Nanobody variants against the SMC1B hinge domain

The nanobody covers a patch of helix, strand and loop on the hinge domain of human structural maintenance of chromosomes protein 1B (SMC1B), where hydrophobic and charged side chains lie close together. All structures and changes in binding described here are predictions, not measurements.

Target sequence: SVFGRLFDLCHPIHKKYQLAVTKVFGRFITAIVVASEKVAKDCIRFLKEERAEPETFLALDYLDIKPINERLRELKGCKMVIDVIKTQFPQLKKVIQFVCGNGLVCETMEEARHIA

Starting nanobody: QVQLVESGGGVVQPGRSLRLSCAASGFTSLISSMGWYRQAPGKQRELVARIYVDSGYTNYADSVKGRFTISRDNSKNTMYLQMNSLKPEDTAVYYCAATISFFRPRPKDHWGQGTQVTVSS

Computed backbone of the complex, before any changes:
Amino acid sequence: SVFGRLFDLCHPIHKKYQLAVTKVFGRFITAIVVASEKVAKDCIRFLKEERAEPETFLALDYLDIKPINERLRELKGCKMVIDVIKTQFPQLKKVIQFVCGNGLVCETMEEARHIA
Amino acid sequence: QVQLVESGGGVVQPGRSLRLSCAASGFTSLISSMGWYRQAPGKQRELVARIYVDSGYTNYADSVKGRFTISRDNSKNTMYLQMNSLKPEDTAVYYCAATISFFRPRPKDHWGQGTQVTVSS
Repeated sequence: SVFGRLFDLCHPIHKKYQLAVTKVFGRFITAIVVASEKVAKDCIRFLKEERAEPETFLALDYLDIKPINERLRELKGCKMVIDVIKTQFPQLKKVIQFVCGNGLVCETMEEARHIA
Repeated sequence: QVQLVESGGGVVQPGRSLRLSCAASGFTSLISSMGWYRQAPGKQRELVARIYVDSGYTNYADSVKGRFTISRDNSKNTMYLQMNSLKPEDTAVYYCAATISFFRPRPKDHWGQGTQVTVSS
């Protein structure tokens, strides 16, 4: 099945994190989350037949999930972006991990410049 | 190129039953919901029943609650409408519809050609 777009499915737990979440989502902010690579291929074919704009897809069964650096949670004044995002769909936690990686949101401008 | 083919319409007496079928083909894995709509002469098309593919949740028009049942066979990509206790006011062309919800700016709806249901003595 098709879940929807990343920005519709995953939200910051508080609006003060919105800028950081948007920055970390980057080019994936409008990506369409789908259950499998097969569904993504069907979506791509459908879009071509409809002559619609191309889209970026995130397939749950195809994501190369890398371990997060747990030590980053120990940084004073900062949070991992993965920890400030909520979703109603538990299976989307791996999409959040894939997209956000080790991204950080910090309380000060000096600390914020470490967000890449 | 979603294709929807309805069947099961006909002429029946009041109080009798009919079962409508809608076979979907083309991009069926993208369909988020399916439904039956009907249009009587001189009236606007109205939703009769809808089923959501992933959850199985159903929704019915008040005028058919308790008499009509929508269902879906996921393995055959076929949706059904069981119509019991038919009344003359159920007379209409019944349309199968399928929705692909990710399409911008709004969900893309696909329609069958319709099947006539006539309830009369």

Residues are numbered sequentially along each chain, not by an antibody scheme. Mutations are always in the nanobody. Each candidate is built on and compared with the reference, the best design so far, beginning with the starting nanobody.

The first candidate is L30V+D54A+S55V, spanning CDR1 and CDR2. The starting nanobody has no reliable pose, so the old residues' contacts are unknown. The combination is predicted to strengthen binding and becomes the reference. Val30 sits against target Cys43 and Phe46, Ala54 against target Ser1 and Phe3, and Val55 against target Phe3 and Phe89. Small nonpolar side chains plausibly suit these aromatic neighbors better than a charge and a hydroxyl, though no single mutation can be credited.

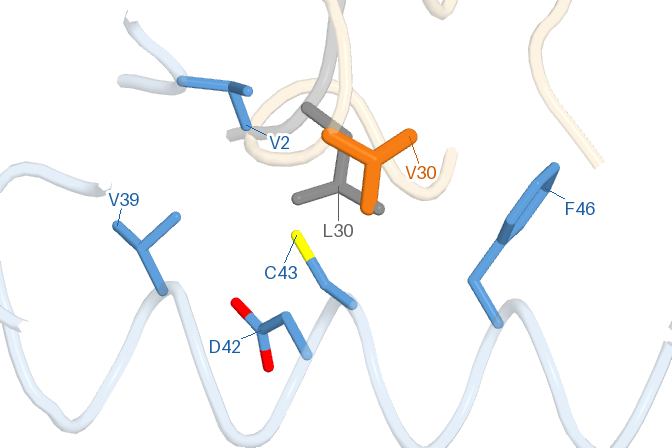
L30V, with the old side chain in gray, the new one in orange, and target residues including Asp42, Cys43 and Phe46 in blue. Each close-up shows one of several predicted models, with close polar atoms joined by dashes; the text follows the consensus of the predictions, so the two can differ.

T28V+S32W+F102I alters CDR1 and CDR3. Thr28 has no lasting contact, Ser32 touches target Val2, and Phe102 lies against target Val2, Ile32, Cys43 and Leu47, with a backbone hydrogen bond to Arg5. This candidate is expected to enhance affinity greatly and is carried forward. Trp32 covers target Val2 and Phe3 and hydrogen bonds to the Phe3 backbone, Ile102 keeps target Ile32, Cys43 and Leu47, and Val28 remains without a partner. Nanobody Arg104 also gains a hydrogen bond to target Thr30. The indole, offering both a broad face and a donor, is a likely contributor.

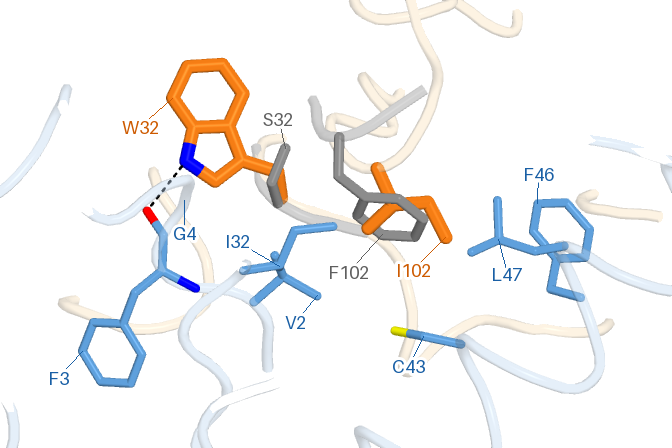
S32W and F102I with target Val2, Phe3, Ile32, Cys43 and Leu47.

V30L+W32S+I102V changes the valine on target Asp42, Cys43 and Phe46, along with the tryptophan and isoleucine just described. It is predicted to weaken binding, and the reference stays. Leu30 touches the same residues as valine, and Val102 adds target Phe46 and a backbone hydrogen bond to Arg5. Ser32, however, loses target Phe3, while nanobody Phe27 and Ser29 lose contacts with the target helix. A less well seated CDR1 may account for the result.

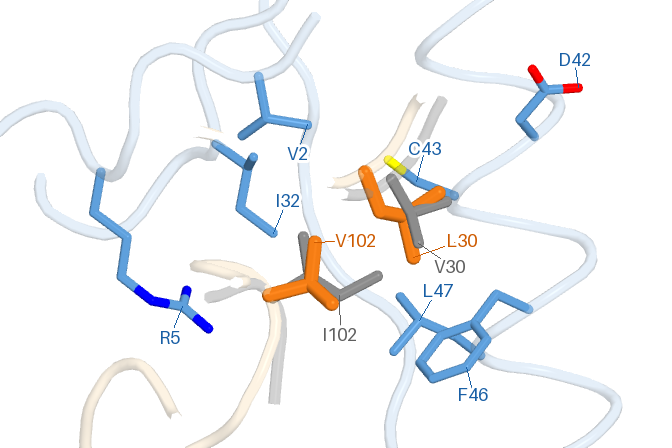
V30L and I102V beside target Ile32, Asp42, Cys43, Phe46 and Leu47.

I102L moves the branch point of the side chain resting on target Ile32, Cys43 and Leu47. It is expected to help slightly and joins the reference. Leu102 keeps those partners, reaches target Phe46 and Phe57, and forms a backbone hydrogen bond to Arg5. Leucine seems to fit this hydrophobic pocket a little better, although some packing is lost elsewhere.

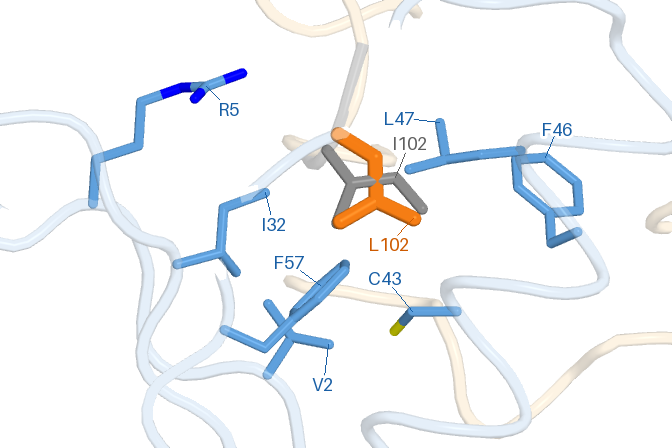
I102L among target Arg5, Ile32, Cys43, Phe46, Leu47 and Phe57.

In W32S+F103P+D109K, the outgoing Trp32 engages target Phe3, Phe103 in CDR3 lies on target Phe46, Glu50 and Ala52, and Asp109 has no regular partner. The candidate is predicted to impair binding severely and is dropped. It cannot be placed reliably on the target. Losing both aromatic side chains is a plausible cause, and proline may distort CDR3, but these effects cannot be separated from the charge reversal.

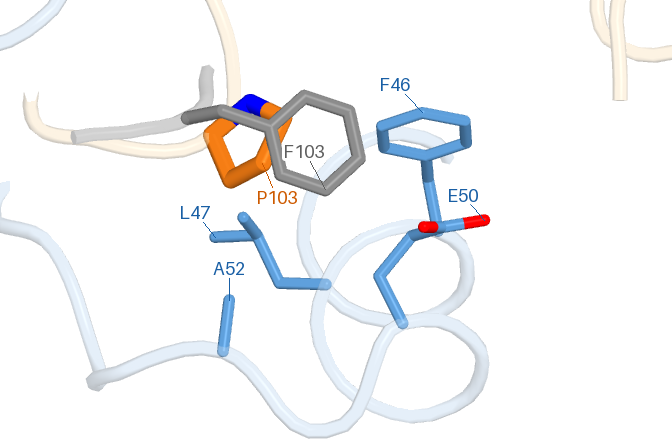
F103P with target Phe46, Leu47, Glu50 and Ala52.

A54F puts a ring on the CDR2 methyl group that touches target Ser1 and Phe3. It is expected to reduce affinity sharply, so alanine stays. No dependable pose emerges, which suggests that there is too little room here for phenylalanine.

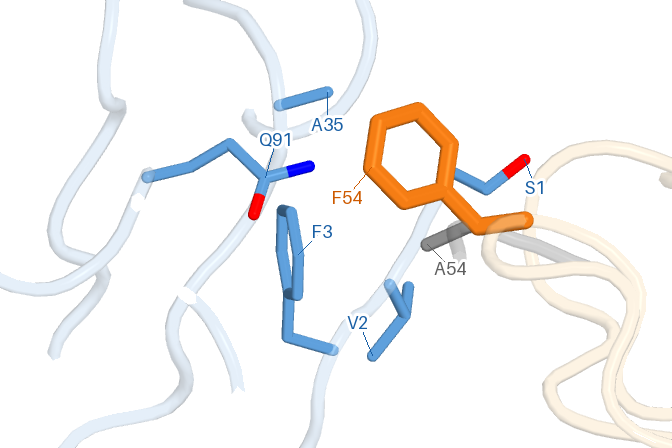
A54F near target Ser1, Val2, Phe3 and Gln91.

I31V+A54N+L102Y involves every CDR. Ile31 only grazes target Val2, Ala54 meets target Ser1 and Phe3, and Leu102 occupies the hydrophobic pocket. The set is predicted to weaken binding greatly and is not kept. Its binding mode is unresolved. Asparagine may crowd position 54, and tyrosine may force bulk and a hydroxyl into nonpolar surroundings.

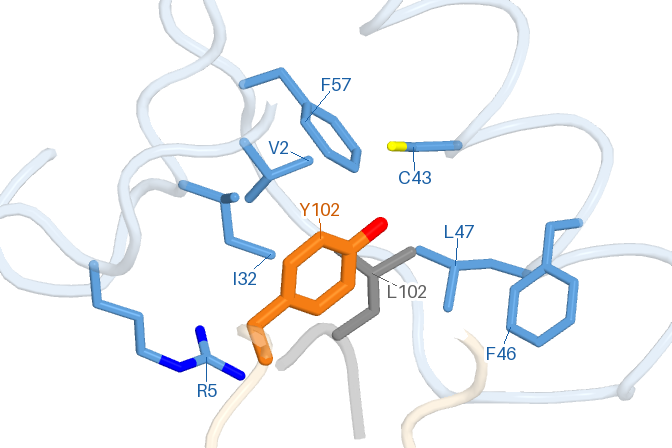
L102Y with target Ile32, Cys43, Phe46, Leu47 and Phe57.

S101N changes a CDR3 residue that just brushes target Val2, Gly4 and Arg5. It is predicted to improve binding slightly and enters the reference. Asn101 makes only glancing contact with target Gly4, Arg5 and Ile32, while nanobody Val30 regains a contact with target Asp42. These small shifts do not clearly explain the gain.

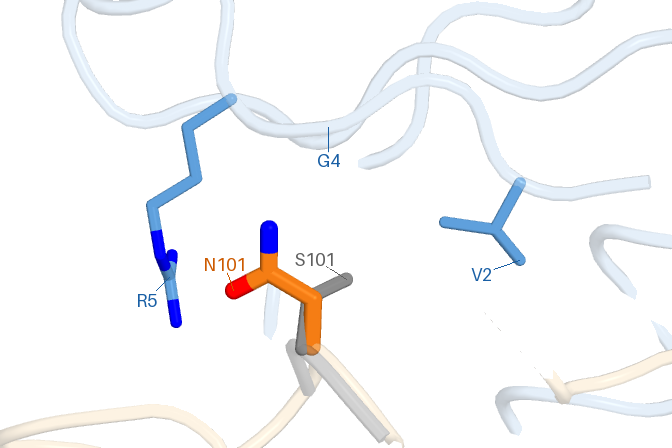
S101N beside target Val2, Gly4 and Arg5.

Y57S+L102F+F103L replaces the CDR2 tyrosine on target Phe89, the leucine in the pocket, and the phenylalanine on target Phe46, Glu50 and Ala52. Together the mutations are expected to hurt, leaving the reference unchanged. Ser57 loses target Phe89, Phe102 trades target Phe57 for Val2, and Leu103 no longer reaches target Ala52. Nanobody Arg104 also loses its hydrogen bond to target Thr30. These losses apparently outweigh a salt bridge gained between nanobody Lys108 and target Glu50.

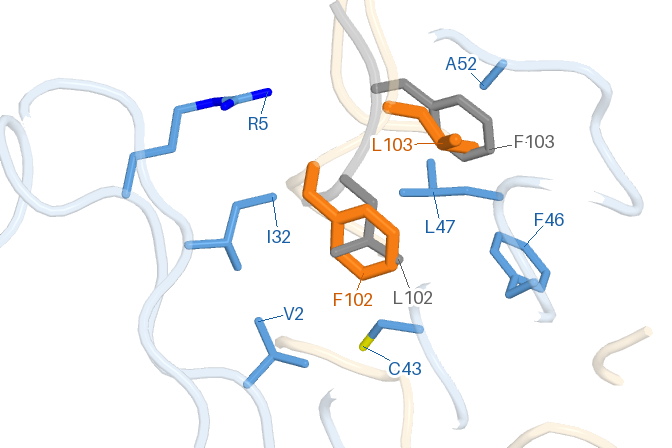
L102F and F103L with target Val2, Ile32, Phe46, Leu47 and Ala52.

F27M swaps the CDR1 ring lying along target Arg45, Phe46 and Glu49 for a flexible chain. It is predicted to leave binding about the same, and the reference keeps Phe27. Met27 touches target Asp42, Arg45 and Phe46, so this stretch of helix seems to accept either hydrophobic shape.

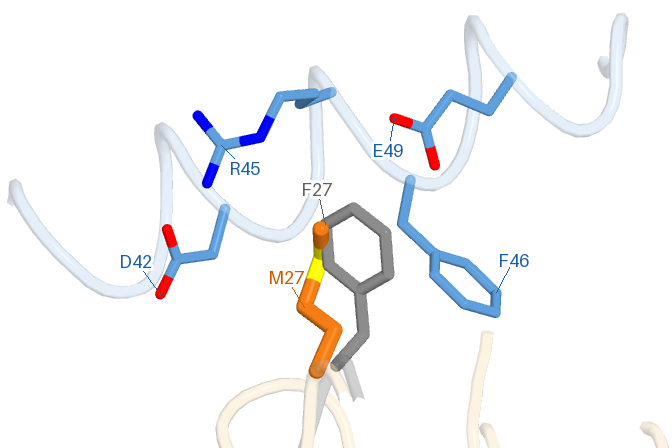
F27M alongside target Asp42, Arg45, Phe46 and Glu49.

W32S alone replaces the indole that covers target Val2 and Phe3 and bonds to the Phe3 backbone. It is expected to reduce affinity, though with some doubt, and is not adopted. Ser32 retains only target Val2. Losing the hold on Phe3 is the likely cost, perhaps softened by new contacts elsewhere, including a salt bridge from nanobody Arg104 to target Glu53.

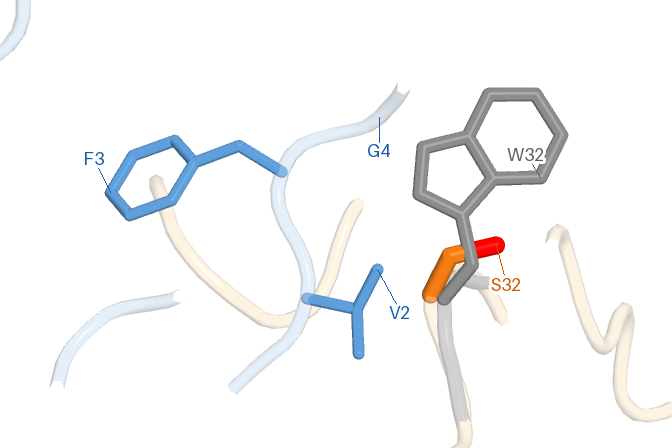
W32S with target Val2, Phe3 and Gly4.

A54G removes the methyl group set against target Ser1 and Phe3. It is predicted to impair binding, so Ala54 remains. Gly54 merely skims the target, and nanobody Val55 and Tyr57 lose their contacts with target Phe3 and Phe89, respectively. Alanine probably fills a small space and steadies CDR2, where glycine offers too little and phenylalanine too much.

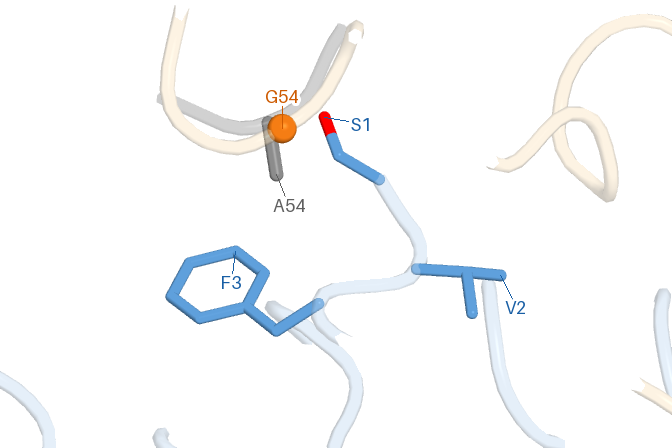
A54G next to target Ser1, Val2 and Phe3.

V30W enlarges the CDR1 side chain facing target Asp42, Cys43 and Phe46. It is expected to hurt badly and is set aside. No trustworthy pose is found. Valine and leucine can both sit here, so the much larger indole probably collides with the helix.

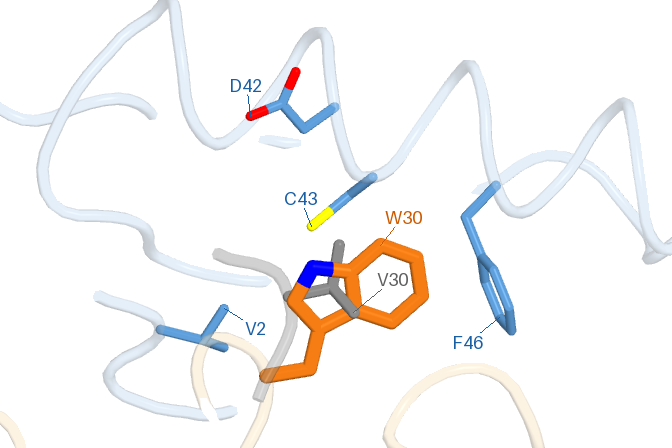
V30W with target Val2, Asp42, Cys43 and Phe46.

R104K changes a CDR3 arginine that hydrogen bonds to target Thr30 and forms a salt bridge with Glu55, close to the like charge of target Arg5. Predicted affinity is essentially unchanged, and Arg104 stays. Lys104 gives up both polar links and rests against target Arg5. Those links may be worth little overall, as is common where water competes for them.

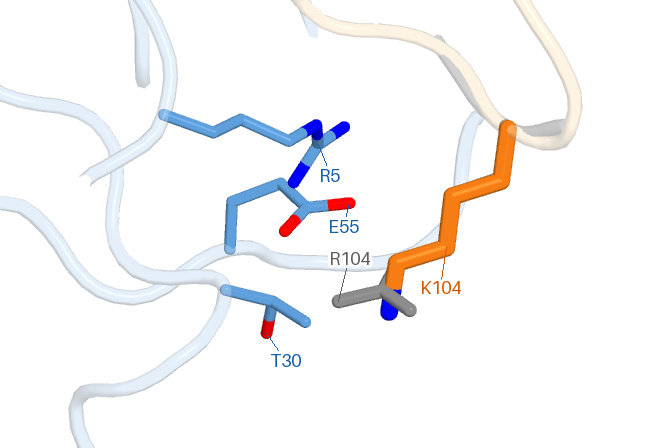
R104K near target Arg5, Thr30 and Glu55.

I100R+L102H+F103M changes CDR3 residues that all touch target Phe46, with Leu102 also filling the pocket and Phe103 reaching target Glu50 and Ala52. The candidate is predicted to weaken binding greatly, and the reference stands. Its placement is too uncertain to assign contacts. Charged and polar groups likely disrupt the hydrophobic cluster, though each mutation's share is unknown.

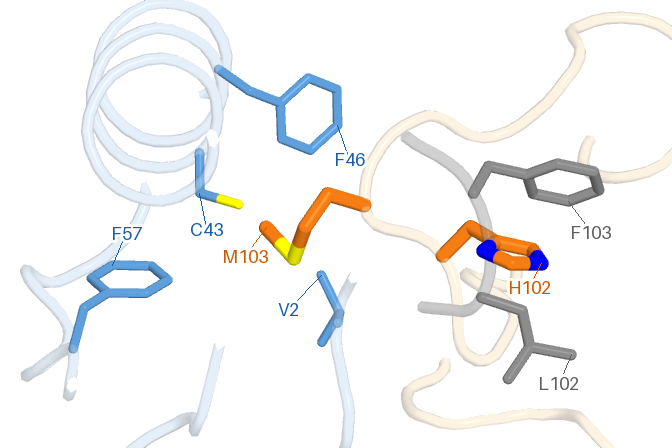
L102H and F103M, with the old nanobody laid onto the new pose, beside target Val2, Cys43, Phe46 and Phe57.

The best design overall is the reference established by S101N, which differs from the start by T28V+L30V+S32W+D54A+S55V+S101N+F102L. It has a confidently modelled interface and is predicted to bind far better than the starting nanobody.

Final nanobody: QVQLVESGGGVVQPGRSLRLSCAASGFVSVIWSMGWYRQAPGKQRELVARIYVAVGYTNYADSVKGRFTISRDNSKNTMYLQMNSLKPEDTAVYYCAATINLFRPRPKDHWGQGTQVTVSS

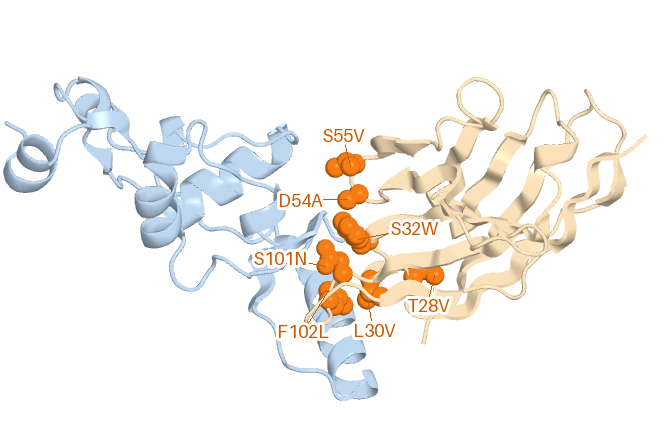
The whole final complex, with the target in pale blue, the nanobody in pale orange, and side chains that differ from the start as orange spheres.

Against this target, the predictions favor a mostly hydrophobic interface with closely matched side-chain sizes. Nanobody Phe27, Val30, Ile100, Leu102 and Phe103 gather around target Phe46. Position 102 suits a branched aliphatic residue, with leucine slightly ahead of isoleucine, and position 30 suits a compact one such as valine. Around target Phe3 and Phe89, the favored nanobody residues are alanine at 54 and probably tryptophan at 32, supported by Val55 and Tyr57. At the polar edge, nanobody Ser29 bonds to target Asp42, and nanobody Arg104 to target Thr30 and Glu55. Lysine at 104 serves about as well, as does methionine at 27.

The predictions argue against large aromatics at nanobody positions 30 and 54, and against glycine at 54. They also disfavor polar, charged or proline replacements among positions 100, 102 and 103, although that evidence comes only from combined mutations.